# Shaping a minibinder for a Rhizobacter N-acetyltransferase domain

The target is an N-acetyltransferase domain-containing protein from an unclassified Rhizobacter, possibly just one domain of it. The site combines helices, strands and loops, mixing nonpolar side chains, acidic groups and exposed backbone.

Target sequence: MLNRASIRPLHLAEIDDIASLAKSIWREHHTKFITDAQIEYMLSGKYTLEDLQPFIGAPDRWFDVLRVDNAICGFLRCIQTSSHQLKLSEVYVSRAQRGRGLGGLLLARAESLAKDIGCKSIFLYVNRRNDVPIATYERAGFASKGEQVFDIGGGFVMEDLLMEKLLHEA

Starting 70-residue minibinder: SSEELEEELEEVNRQLREIFVKKSEYAEQKKEDDDDDDDEYEEMMQEYQKQMEELYEKKKEIIEKLLKNQ

Every structure and outcome here reflects how a predictive model sees the interface, and none is a laboratory measurement. Each step alters the current lead, the best design so far. Target residues are always marked as such; all others are the binder's.

## Both ends of the interface

Problem: R17 rests on target P59, E28 grazes target S83 and H84, and L66 lies against target L12. What do R17K, E28Q and L66R do?

Solution: The modelled interaction gets much weaker, with no reliable placement of the binder. A charge beside nonpolar target L12 may be costly, though no change is isolated.

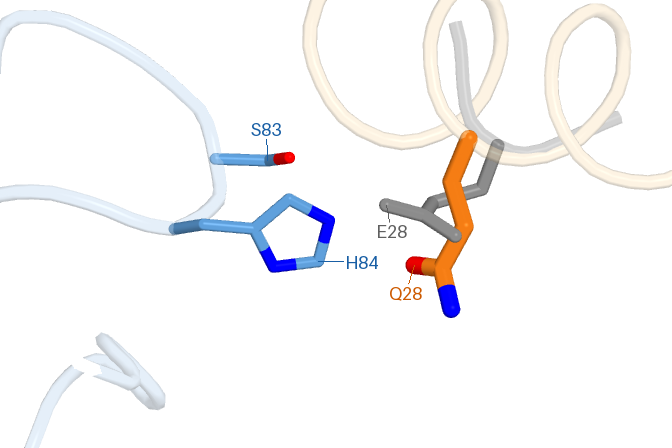
E28Q, overlaid on the earlier pose near target S83 and H84, with the old side chain gray, the new one orange and target residues blue. Throughout, dashed lines are the polar contacts of just the one model drawn; the text goes by what most predictions agree on, which may be fewer bonds.

Problem: M52 skims target D60, K59 hydrogen-bonds to the backbone of target P54 and I56, and L67 covers target L12 and L49. How do M52K, K59Y and L67I fare?

Solution: They are predicted to impair binding severely, leaving the pose uncertain. Tyrosine probably cannot replace lysine's amino group, which can serve several backbone carbonyls at once.

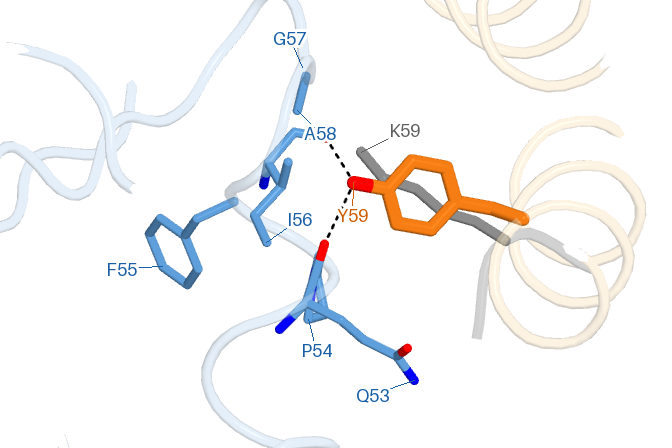
K59Y beside target Q53 through A58.

Problem: S24 and A27 have no lasting target contact, while L67 meets target L12 and L49. What follows from S24I, A27E and L67Y?

Solution: The modelled interaction gets stronger, and all three enter the current lead. I24 settles against target S82 and S83, while E27 finds no steady partner. Y67 keeps leucine's contacts and hydrogen-bonds to target D16. These gains plausibly outweigh some contacts lost by K59, K60 and I63.

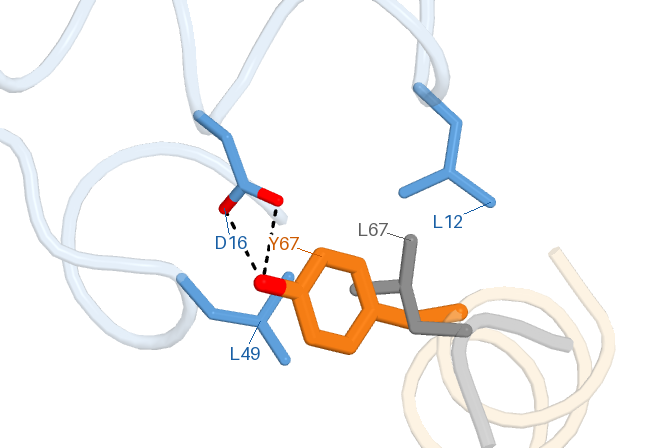
L67Y with target L12, D16 and L49.

## Around the target's central loop

Problem: R17 contacts target P59, Y56 target P54 and R61, and K59 the target backbone, while K60 forms a salt bridge with target E50. What about R17W, Y56L, K59L and K60H?

Solution: The variant is far inferior by the score and has no dependable pose. Leucine side chains cannot make the hydrogen bonds of Y56 and K59, which likely contributes.

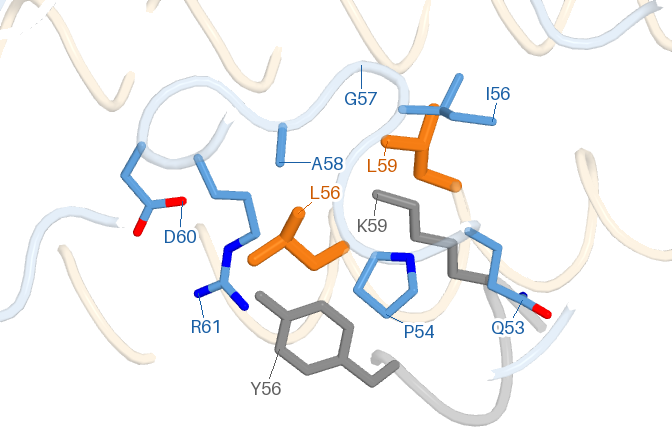
K59L and Y56L near target P54, I56, D60 and R61.

Problem: N13 bonds to the backbone of target I56 and G57, and R17 to that of target P59. I63 contacts target Q53 and I56, and E64 grazes target L49. Where do N13Q, R17Y, I63L and E64R lead?

Solution: Predicted binding is about unchanged, so the current lead stays. Y17 bonds to the backbone of target A58, L63 reaches target L12, and R64 pairs with target E50. Q13 loses asparagine's hydrogen bonds, so gains and losses may cancel.

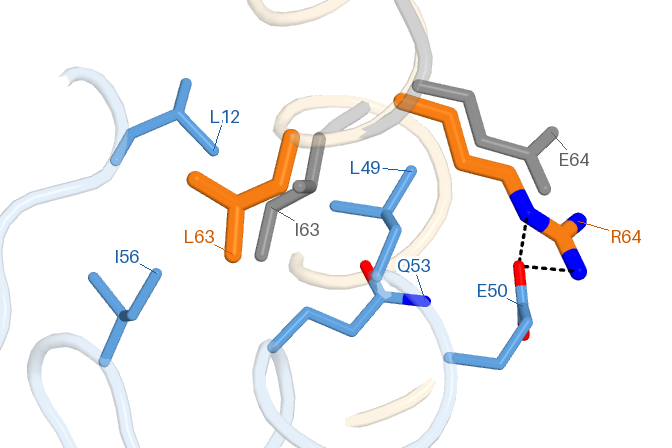
I63L and E64R with target L12, L49, E50, Q53 and I56.

Problem: F20 lies on target D60 and Q80, K59 bonds to the target backbone, and I63 meets target Q53 and I56. What happens with F20L, K59L and I63F?

Solution: The modelled interaction weakens sharply, and no trustworthy pose emerges. Losing lysine's hydrogen bonds is again a suspect, and F63 might crowd its neighbours.

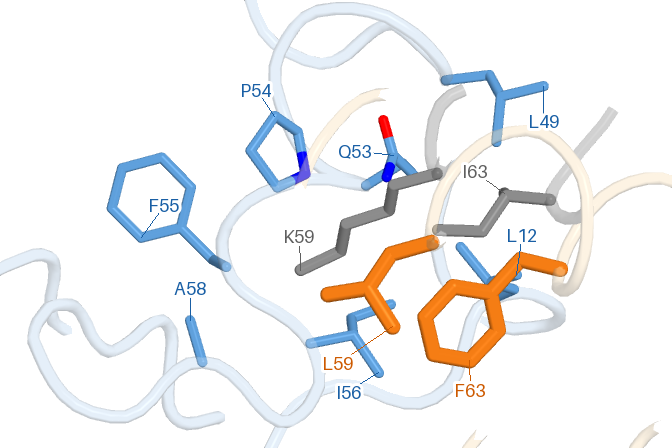
I63F and K59L near target L12, Q53, P54 and I56.

Problem: L16 touches target P59, K59 target P54 and I56, K60 target E50 and Q53, and I63 target Q53 and I56. How do L16V, K59R, K60G and I63L compare?

Solution: They are about level by the score and are not kept. V16 still meets target P59, L63 retains target Q53, and R59 preserves the backbone bonds, suggesting that arginine can stand in for lysine. G60 gives up the salt bridge, which seems dispensable in this combination.

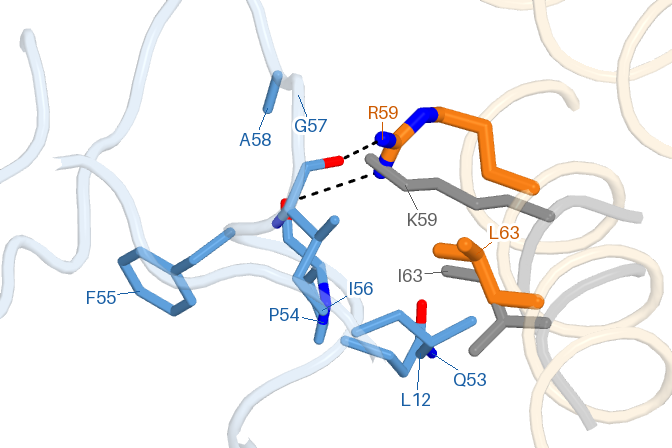
K59R and I63L with target L12 and Q53 through A58.

Problem: F20 leans on target D60 and Q80, and L66 now only brushes target L12. What comes of F20L and L66S?

Solution: The pair is predicted to impair binding greatly, with no clear pose. Serine may remove useful nonpolar surface near target L12, but its effect cannot be separated from that of F20L.

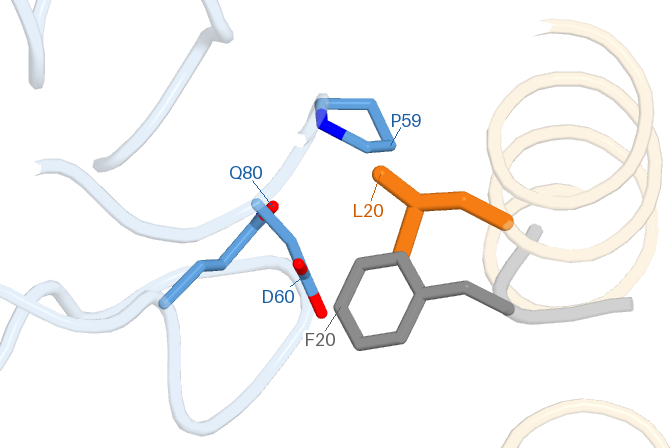
F20L beside target P59, D60 and Q80.

Problem: F20 contacts target D60 and Q80, I24 target S82 and S83, K59 the target backbone, and I63 target Q53 and I56. What do F20Y, I24Q, K59Q and I63L bring?

Solution: The modelled interaction gets far weaker, and the binder's position is unresolved. Neutral glutamine may hold backbone carbonyls less well than lysine, and Q24 may lose isoleucine's packing.

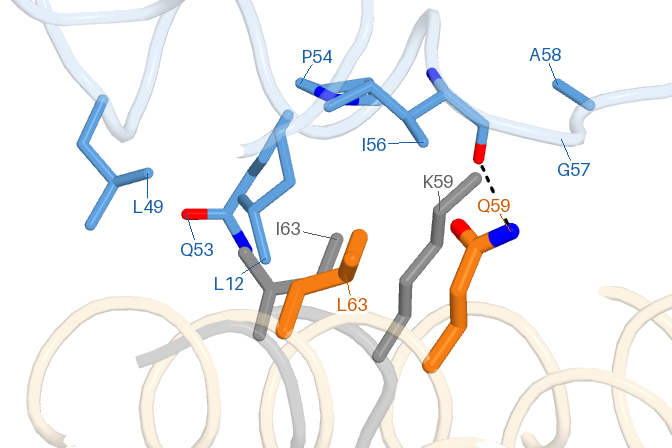
K59Q and I63L near target Q53, P54 and I56.

## The face of binder helix 2

Problem: K60 pairs with target E50 and rests on target Q53, while E64 skims target L49. What is the effect of K60L and E64H?

Solution: The design is inferior by the score. L60 keeps target Q53 and H64 meets target L49, but the salt bridge disappears, as does Y56's hydrogen bond to target R61. Added packing apparently fails to repay these polar losses.

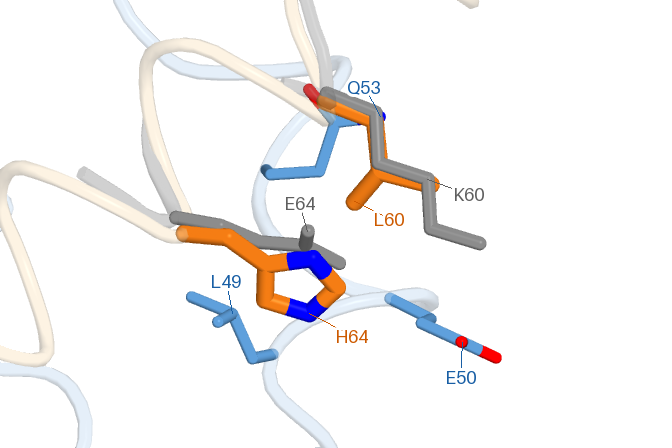
K60L and E64H with target L49, E50 and Q53.

Problem: E28 hydrogen-bonds to target S83, K60 pairs with target E50, E64 grazes target L49, and Y67 bonds to target D16. How do E28Y, K60V, E64W and Y67F perform?

Solution: They are predicted to impair binding heavily, and no credible pose results. Phenylalanine lacks the hydroxyl that suits target D16, one of several polar losses that could matter.

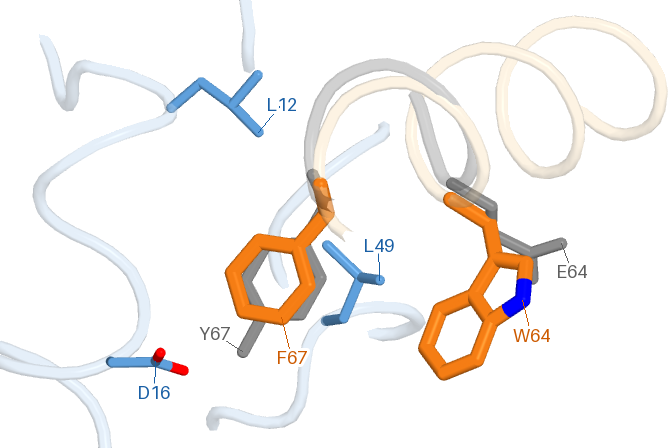
Y67F and E64W near target L12, D16 and L49.

Problem: K60 faces target E50, I63 touches target Q53 and I56, and E64 brushes target L49. What about K60E, I63L and E64A?

Solution: This step is far inferior by the score, with the pose in doubt. E60 probably repels target E50, a harsher change than simply removing the salt bridge.

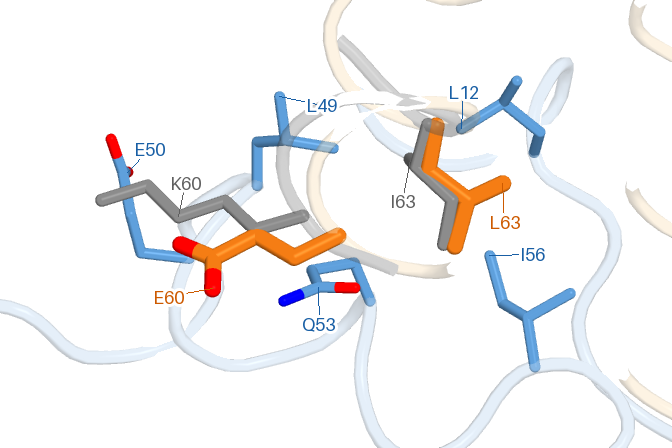
I63L and K60E with target L12, L49, E50, Q53 and I56.

Problem: E64 and L66 lightly touch target L49 and L12 respectively, while Y67 covers both and bonds to target D16. What do E64L, L66D and Y67L yield?

Solution: The modelled interaction becomes much weaker, without a reliable pose. L67 cannot supply tyrosine's hydrogen bond, and charged D66 likely suits target L12 poorly.

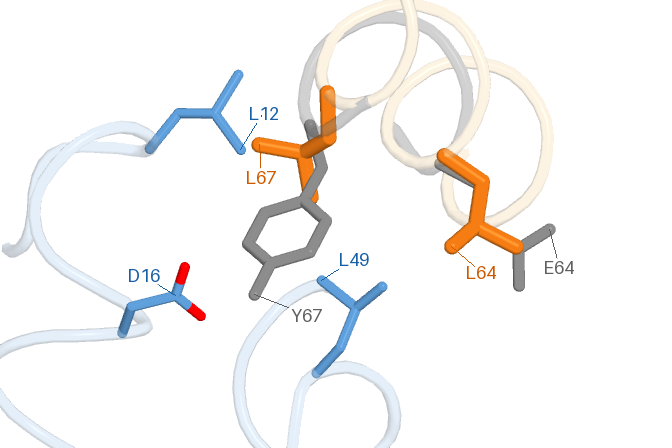
Y67L and E64L beside target L12, D16 and L49.

Problem: L16 rests on target P59, I24 on target S82 and S83, and E28 on target S83, while K60 pairs with target E50. How do L16H, I24L, E28F and K60I turn out?

Solution: By the score, they are greatly inferior. H16 keeps target P59 and I60 target Q53, but L24 only grazes target I117 and F28 has no steady partner. The loss of the salt bridge and of some backbone bonds from N13 and K59 plausibly contributes.

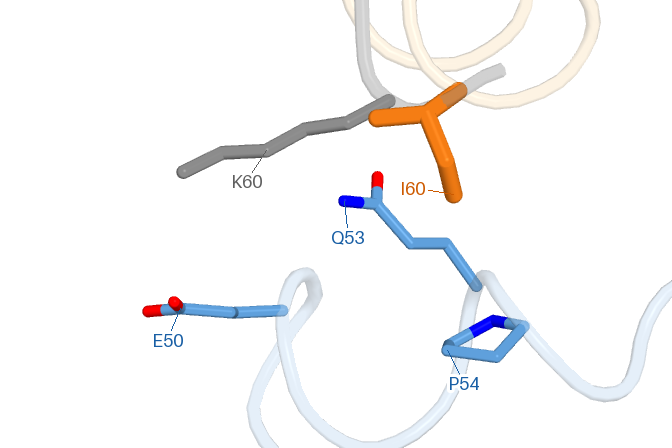
K60I with target E50, Q53 and P54.

Problem: K60 engages target E50 and Q53, and E64 scarcely reaches target L49. What follows from K60R and E64A?

Solution: The modelled interaction holds about steady, and the current lead is retained. R60 reproduces lysine's contacts, while A64 has no lasting ones. Either positive side chain seems to serve at 60, and E64 appears to add little.

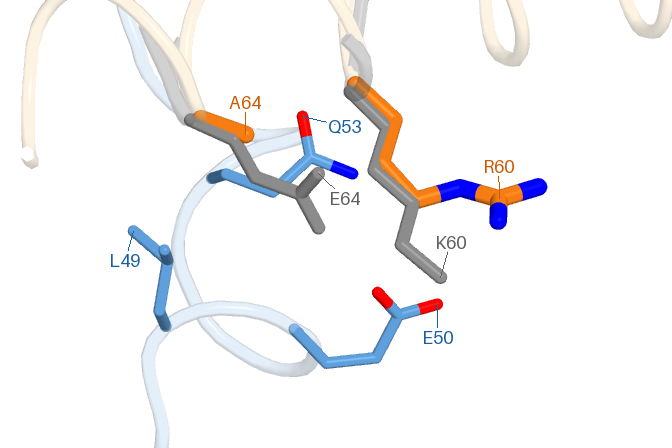
K60R and E64A near target L49, E50 and Q53.

## The face of binder helix 1

Problem: R17 lies on target P59 and bonds to its backbone, while E18 has no steady target contact. What do R17K and E18V do?

Solution: They are predicted to improve binding, and both are carried forward. K17 stays on target P59 without the hydrogen bond, V18 finds no steady partner, and L66 settles onto target L12. These contacts do not clearly explain the gain.

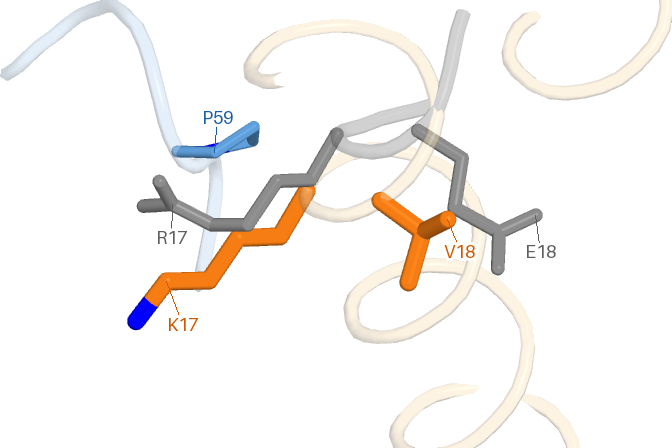
R17K and E18V with target P59.

Problem: I19 has no lasting target contact, F20 rests on target D60 and Q80, E27 skims target S82 and S83, and E28 bonds to target S83 and H84. How do I19V, F20N, E27D and E28R fare?

Solution: The design is superior by the score and becomes the current lead. V19 has no steady contact and N20 only faint ones, but D27 hydrogen-bonds to target S83. R28 bonds to the backbone of target S83, I117 and G118 and lies against target H84. Arginine's reach and multiple donors plausibly suit these carbonyls, although no single change can be credited.

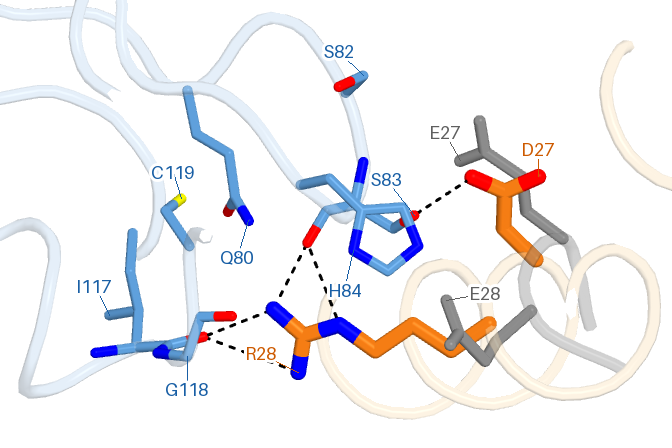
E28R and E27D near target S83, H84, I117 and G118.

## The whole interface

That step gives the best design overall, far superior to the start by the score and with a confidently predicted interface. It carries R17K, E18V, I19V, F20N, S24I, A27D (by way of E27), E28R and L67Y.

Final sequence: SSEELEEELEEVNRQLKVVNVKKIEYDRQKKEDDDDDDDEYEEMMQEYQKQMEELYEKKKEIIEKLYKNQ

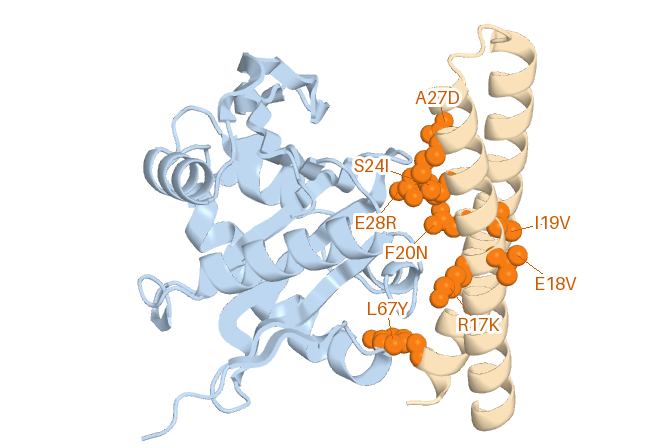
The final complex, with the target pale blue, the binder pale orange and side chains that differ from the start as orange spheres.

The predictions favor hydrogen-bond donors facing the target's exposed backbone. At the centre, that means lysine or arginine at 59 for target P54 and I56, supported by N13 and by Y56, which bonds to target D60 and R61. Nearby, L16 and K17 cover target P59, and aliphatic I63 meets target Q53 and I56.

At one end, the favored design places nonpolar I24, hydrogen-bonding D27 and long, positive R28 around target S83. At the other, it keeps L66 on target L12 and uses Y67 to bond with target D16 while covering target L49. A positive residue at 60 suits target E50, though it is not essential.

The predictions disfavor uncharged residues at 59, acidic or branched nonpolar residues at 60, polar or charged residues at 66, and giving up tyrosine at 67. Each was tested alongside other changes, so these cautions are inferences from combinations.